Redesigning a nanobody against a bacterial ester cyclase

The target is a bacterial ester cyclase: MPEADNQAILIHFIEQIWNQGNFDDVESVVAPRYTIHRDPGDPWEGQTLDRETFKKRVLYSRTAFPDLRFIIEEVVAAAGKVAIGWYFTGTHRGDLPGVPASGQKINMPGLTIYYFNQGQISGHWQVIDRLGFLAQVGLLGNL

The starting nanobody, numbered sequentially like the target: EVQLVESGGGVVQPGGSLRLSCVASRINYILEIIAWYRQTPGNQRDWLATILRSGRKYYADSVKGRFTVSRDNAKNTVYLQMNSLRPEDTALYYCRDLSRGYWGQGTLVTVSS

The predicted pose of the binder on its target:
Amino acid sequence: MPEADNQAILIHFIEQIWNQGNFDDVESVVAPRYTIHRDPGDPWEGQTLDRETFKKRVLYSRTAFPDLRFIIEEVVAAAGKVAIGWYFTGTHRGDLPGVPASGQKINMPGLTIYYFNQGQISGHWQVIDRLGFLAQVGLLGNL
Amino acid sequence: EVQLVESGGGVVQPGGSLRLSCVASRINYILEIIAWYRQTPGNQRDWLATILRSGRKYYADSVKGRFTVSRDNAKNTVYLQMNSLRPEDTALYYCRDLSRGYWGQGTLVTVSS
Repeated sequence: MPEADNQAILIHFIEQIWNQGNFDDVESVVAPRYTIHRDPGDPWEGQTLDRETFKKRVLYSRTAFPDLRFIIEEVVAAAGKVAIGWYFTGTHRGDLPGVPASGQKINMPGLTIYYFNQGQISGHWQVIDRLGFLAQVGLLGNL
Repeated sequence: EVQLVESGGGVVQPGGSLRLSCVASRINYILEIIAWYRQTPGNQRDWLATILRSGRKYYADSVKGRFTVSRDNAKNTVYLQMNSLRPEDTALYYCRDLSRGYWGQGTLVTVSS
């Protein structure tokens, strides 16, 4: 039951906060302290964010990719965690550190483990296909 | 393959109430994560509320205190109780299964004096 509830909370979170950019229920869904345990290349890696900084992080991504969409492809819920394998789509319209806006359509997979605390999302552990992203925006040289 | 079916829409005066219902088109399809949305012509669908199978609920700021989402798991039905209705609540109302992405056809709510 807790694992199924956490999975449903995460599906709601991905759709409303990430895919739609609606922050009305952030205080209900996201824990007061949100820890990024691992996320290589993320500017906030290793930090514990408050909800305001969490919203700024989402907005940072949505500014870089205003049409972003995460599609959940795989889900495993256990031990107070929900792991998802996802597929990202978006158009690279905003600057990222070391990566000027390219205008390219980006498609990349990733895997995120979300941590839960009393029905709220309290952090994540994430890897994304950063090499594939850099290749798509032309920063690995043309093959 | 599966459609969600909304009902309970209609015409009501300002200050009135309506209760919308959401069911699945197939008898053995269990409603899991249901969200309510509304849409006016030319605009994107606005999220209103979500209810999980467990009964956990989330609301948009625009409807907190006026709308209540609920479910009856024995009847496999989700409801949206809308109170203190205003002319700006006039819209086509949809339910959506967030786990599978299925939408309903919508039910029209008109609030006019």

Every structure and binding outcome here comes from prediction rather than experiment.

Round one makes Tyr58Phe in the nanobody's CDR2 and Ser99Tyr in CDR3, and the predicted effect on binding is stabilizing. Phe58 keeps the old tyrosine's contacts with the target's His12, Asp25, Ser28 and Val29, so the hydroxyl seems dispensable. Tyr99 rests against target Ile11, which serine only grazed, and the binder's Arg56 gains hydrogen bonds to the backbone of Ser28 and Gly119. Both mutations enter the current lead.

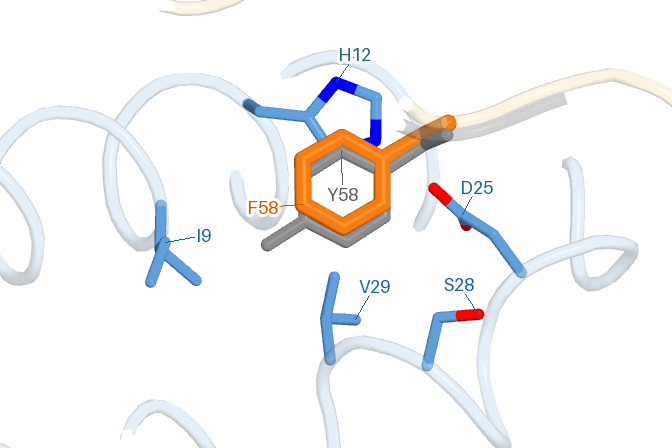
Tyr58Phe beside target His12, Asp25, Ser28 and Val29, with the old side chain gray, the new one orange and target residues blue. Dashes in these pictures mark polar contacts in a single prediction; a bond that most other predictions lack is treated as absent in the text.

With Ile34Val in CDR1 and Arg53Gln in CDR2, predicted affinity turns out lower. Neither position holds a steady contact before or after. The binder's framework Trp47 loses touch with target Asn22, but the contacts offer little explanation. Both mutations are dropped.

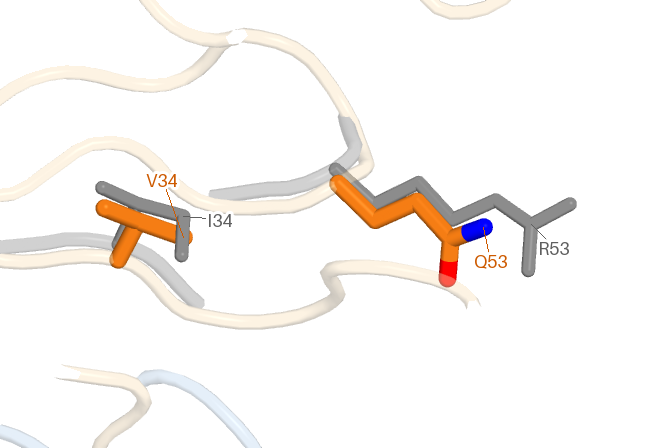
Ile34Val and Arg53Gln, with no target residue near enough to draw.

Grafting Leu52Asn, Phe58Ser and Tyr59Ser onto the current lead greatly loosens its modelled grip, and no reliable complex emerges. Leu52 had leaned on target Ala8 and Phe58 had covered the patch around Val29, while Tyr59 only brushed Asp24. Small polar replacements probably bury too little surface. The lead stands.

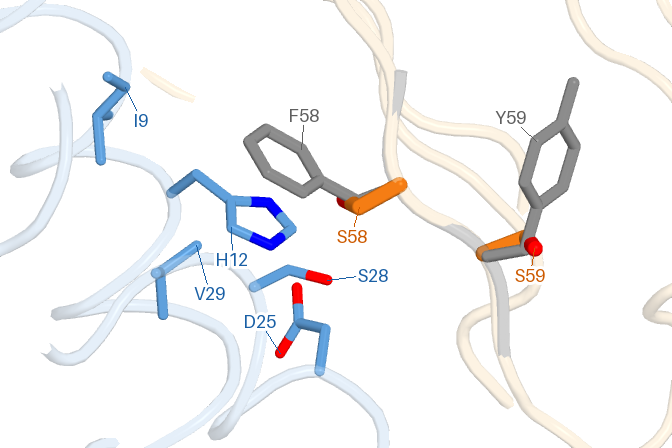
Phe58Ser and Tyr59Ser laid onto the earlier pose, near target His12, Asp25, Ser28 and Val29.

The next round combines Leu52Trp, Tyr59Trp and Leu98Asp, and falls far behind the current lead in predicted binding. Its placement is uncertain, so explanations are guesses: tryptophan may crowd target Ala8, and aspartate puts a negative charge in CDR3 where leucine skimmed target Glu15. None is kept.

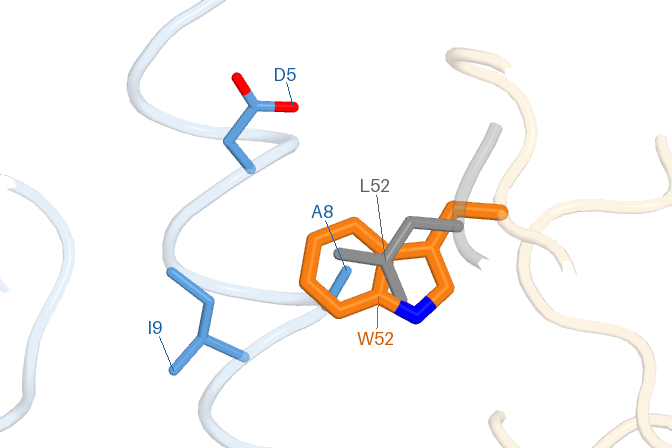
Leu52Trp with target Asp5, Ala8 and Ile9.

My read on Glu32Ser, Ile33Val, Thr50Phe and Arg53Gln is a predicted gain in affinity. The nanobody shifts on the target. In CDR1, position 32 still makes no steady contact, and Val33 meets target Ala4 and Ala8 where isoleucine met Ala8 and Ile11. In CDR2, Phe50 gives up threonine's hydrogen bond to target His12 but lies against it, a reasonable pairing of rings.

Gln53, which reached nothing in round two, now hydrogen bonds to the backbone of target Met1, while its own backbone bonds to Asp5. The binder's Ser54 adds a backbone bond to Asp5, and framework Tyr37 switches its hydrogen bond from target Gln16 to Glu15. All four mutations join the current lead, with the credit shared.

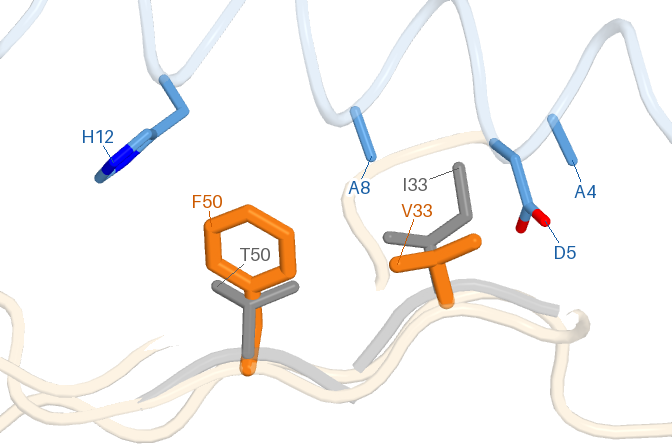
Ile33Val and Thr50Phe, with the old binder laid onto the new pose, beside target Ala4, Asp5, Ala8 and His12.

Val33Tyr with Phe50Asn is predicted to be strongly destabilizing, leaving no dependable pose. Valine had fitted against target Ala4 and Ala8, where tyrosine may be too bulky, and asparagine removes the ring that covered His12. The lead is unchanged.

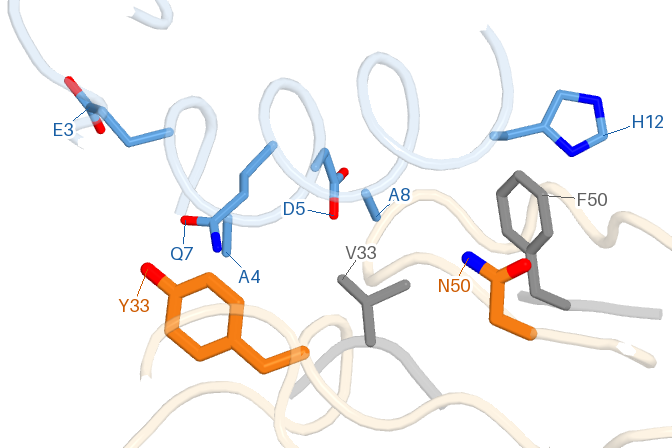
Val33Tyr and Phe50Asn near target Ala4, Ala8 and His12.

After Phe50Thr, Phe58Tyr, Leu98Phe and Tyr99Ser, computed affinity comes out much lower, and the binder has no clear placement. Three of these restore starting residues. In the lead, Leu98 touches target Ala8 and Ile11, Tyr99 spreads across Met1, Glu3, Ala4 and Gln7, and both bond to Gln7 through their backbones. Disturbing that fit along with Phe50 may be too much, and the set is discarded.

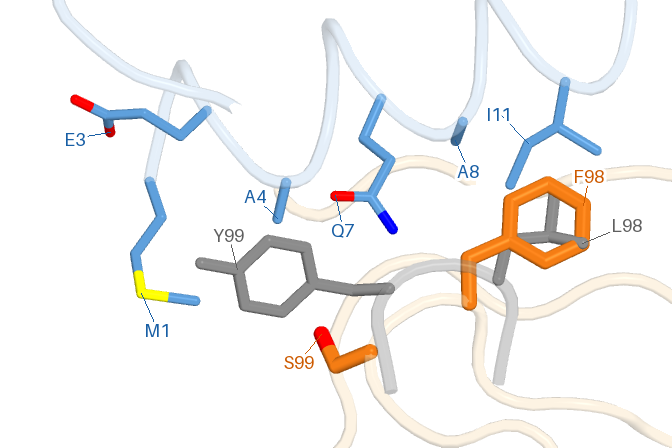
Leu98Phe and Tyr99Ser laid onto the earlier pose, near target Ala4, Gln7, Ala8 and Ile11.

Putting Phe58Ala and Leu98Ile into the current lead sharply weakens its predicted hold. Alanine barely reaches target Ser28 and loses Val29. Ile98 retains Ala8 and Ile11, but both CDR3 backbone bonds to target Gln7 disappear, as does the bond from the binder's Tyr37 to Glu15. Isoleucine branches closer to the backbone, which might reposition the loop. A few new contacts elsewhere apparently cannot compensate, so neither mutation stays.

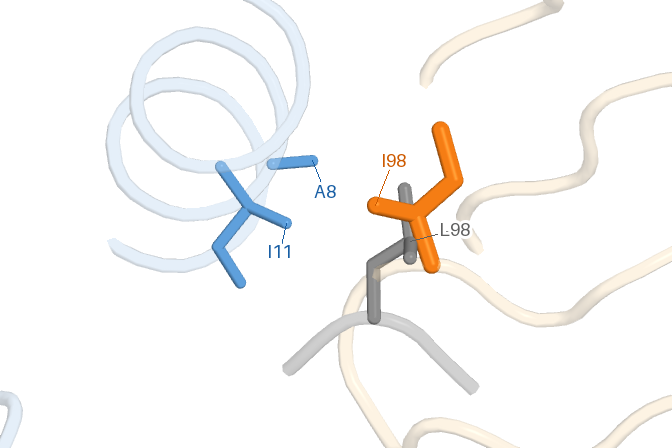
Leu98Ile beside target Ala8 and Ile11.

Phe50Ile, Ser54Asn, Arg96Leu and Leu98Val together badly underperform the current lead in the prediction, with no trustworthy pose. Leucine cannot form the salt bridge that CDR3's Arg96 made with target Glu15, and the other mutations alter contacts with His12, Asp5 and Ala8. No single culprit can be picked out, and all are set aside.

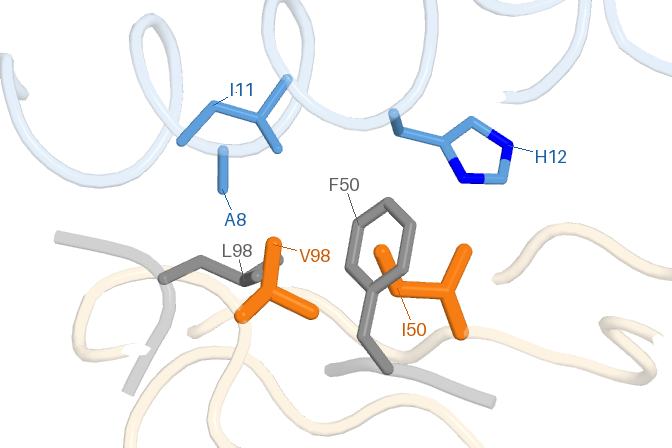
Leu98Val and Phe50Ile near target Ala8, Ile11 and His12.

For Ser54Arg with Tyr99Ser, I read the prediction as a large loss in affinity. The complex is unresolved. Arginine might seem a natural partner for target Asp5, but serine already bonded to it through both side chain and backbone, a close fit that a long residue may spoil. Ser99 also surrenders tyrosine's broad contact surface. The lead holds.

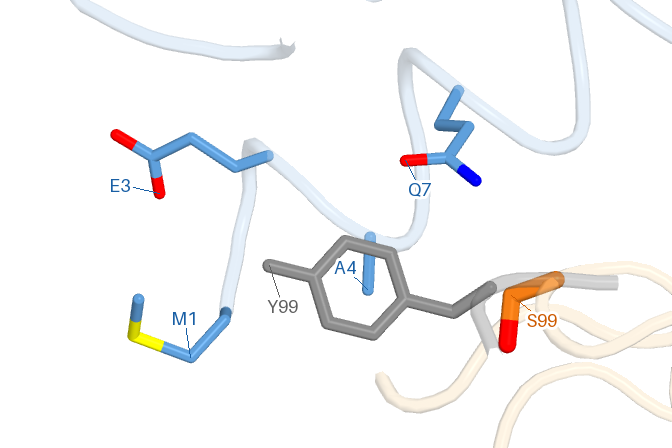
Tyr99Ser near target Met1, Glu3, Ala4 and Gln7.

The computed verdict on Leu52Thr and Arg56Lys is heavily destabilizing. Thr52 gains a hydrogen bond to target Asp5 but loses leucine's contact with Ile9. Lys56 keeps the positive charge yet loses the bonds to the backbone of Ser28 and Gly119, perhaps because it lacks arginine's broad spread of hydrogen bond donors. The pose moves and the binder's Tyr37 releases Glu15. Neither mutation is retained.

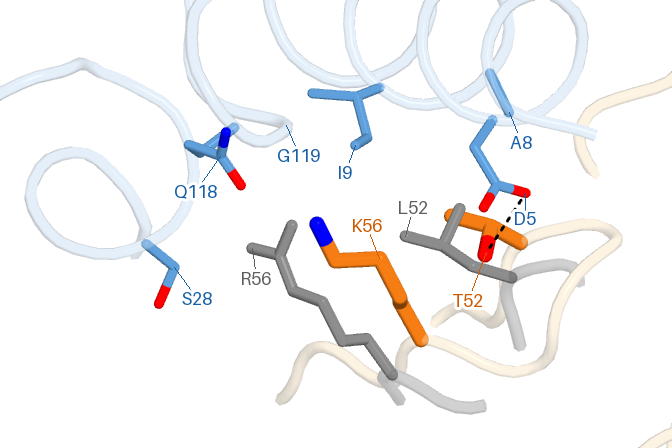
Leu52Thr and Arg56Lys among target Asp5, Ile9, Ser28 and Gly119.

Predicted affinity following Phe50Asn and Tyr99Phe is far lower, with no convincing placement. Position 99 loses only a hydroxyl, and its bond to target Gln7 came from the backbone. Suspicion therefore falls on Asn50 beside target His12, shared with round six, though it is never tested alone. The lead remains.

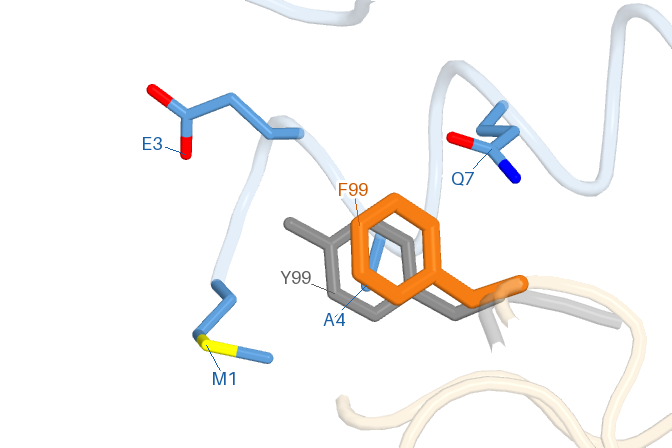
Tyr99Phe laid onto the earlier pose, near target Met1, Glu3, Ala4 and Gln7.

Adding Phe50Thr, Gln53Arg and Tyr99Arg loosens the modelled grip. Thr50 recovers its hydrogen bond to target His12, but Arg53 loses Met1 and Asp5, and Arg99 rests on Ile11 instead of around Ala4. The binder's Tyr37 returns to Gln16 as the pose shifts, suggesting a slide back toward the earlier arrangement. These mutations are dropped.

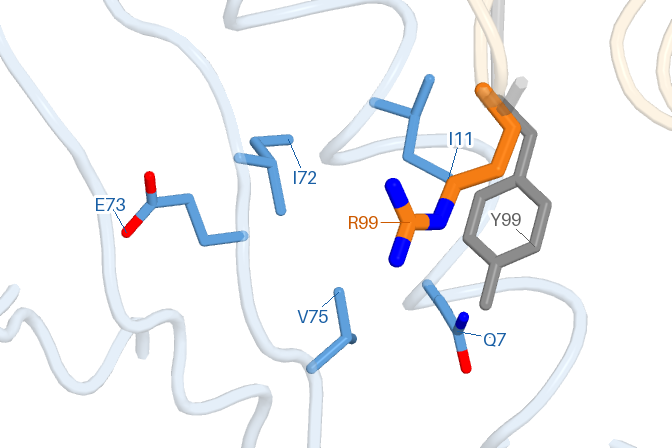
Tyr99Arg, with the old binder laid onto the new pose, near target Gln7, Ile11 and Glu73.

The pair Val33Pro and Arg56Asn trails the current lead by a wide predicted margin. Proline keeps target Ala4 and Ala8 and adds Asp5, while the shorter Asn56 holds no steady contact. As in round eleven, the lost bonds to Ser28 and Gly119 are a plausible cause, though proline could also strain CDR1. Neither is carried forward.

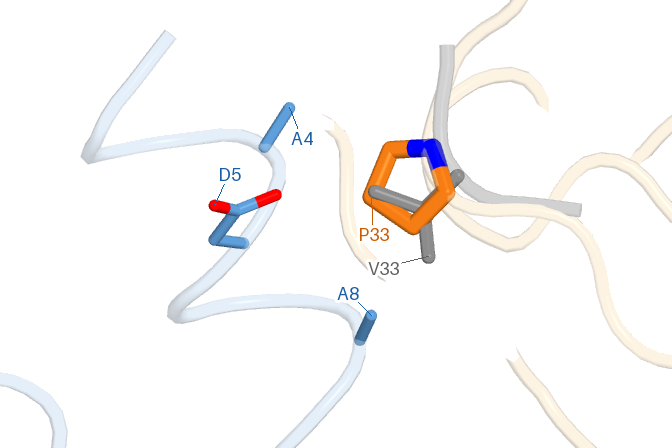
Val33Pro against target Ala4, Asp5 and Ala8.

My take on Leu31Phe, Phe58Leu and Tyr99Leu is that predicted affinity rises. Position 31 in CDR1 makes no steady contact either way, and Leu58 only grazes target Ser28 and Val29. Leu99 trades tyrosine's wider reach and backbone bond for contact with Ala4, Gln7 and Ala8, a helical surface that plausibly suits a compact hydrophobic residue. Framework Trp47 and Asp61 gain contact with target Asp25 and Asp24 respectively, while the binder's Val33 loses Ala4 and Leu98 loses its bond to Gln7. The contacts do not clearly explain the gain. All three mutations are kept.

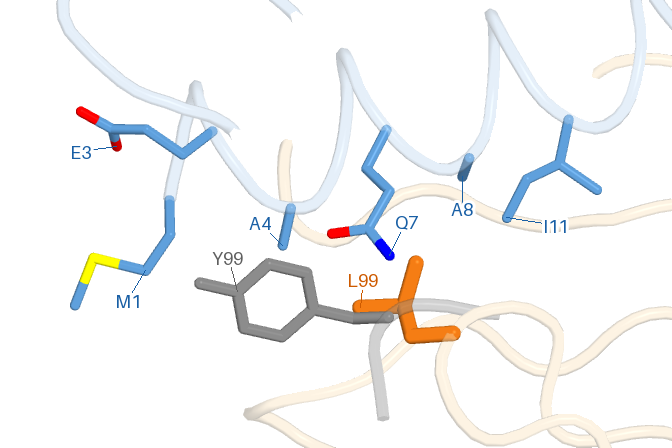
Tyr99Leu beside target Ala4, Gln7 and Ala8.

That lead is the best design overall, with a confidently modelled interface and far better predicted binding than the start. It carries Leu31Phe, Glu32Ser, Ile33Val, Thr50Phe, Arg53Gln, Tyr58Leu and Ser99Leu.

Its sequence is: EVQLVESGGGVVQPGGSLRLSCVASRINYIFSVIAWYRQTPGNQRDWLAFILQSGRKLYADSVKGRFTVSRDNAKNTVYLQMNSLRPEDTALYYCRDLLRGYWGQGTLVTVSS

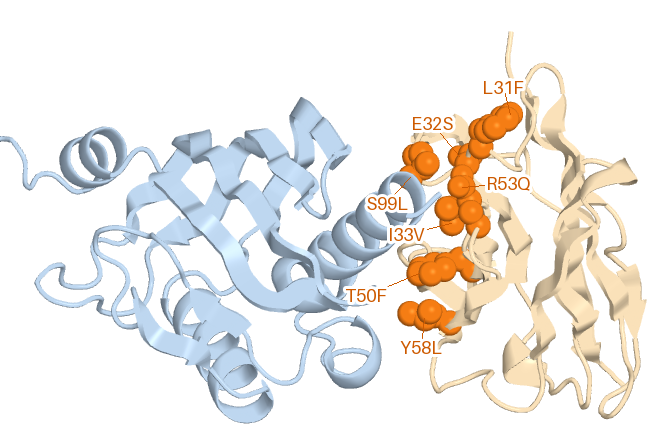
The whole final complex, with the target pale blue, the binder pale orange and side chains that differ from the start as orange spheres.

The predictions favor a binder that covers the target's first helix with hydrophobic side chains: Val33, Leu98 and Leu99 around target Ala8, Leu52 against Ile9, and aromatic Phe50 and Trp47 at His12. Around these, they favor well-placed polar groups: Gln53 and a small Ser54 at target Met1 and Asp5, Tyr37 and positively charged Arg96 at Glu15, and Arg56 reaching the backbone of Ser28 and Gly119. Binder position 58 appears to want a sizeable nonpolar residue, though it need not be aromatic.

Since every mutation came with others, the warnings are inferences. The predictions lean against shrinking binder position 58 to alanine or serine, placing asparagine at 50, returning 99 to serine, and replacing Leu52, Ser54, Arg56, Arg96 or Leu98, even with close relatives such as lysine at 56 or isoleucine at 98.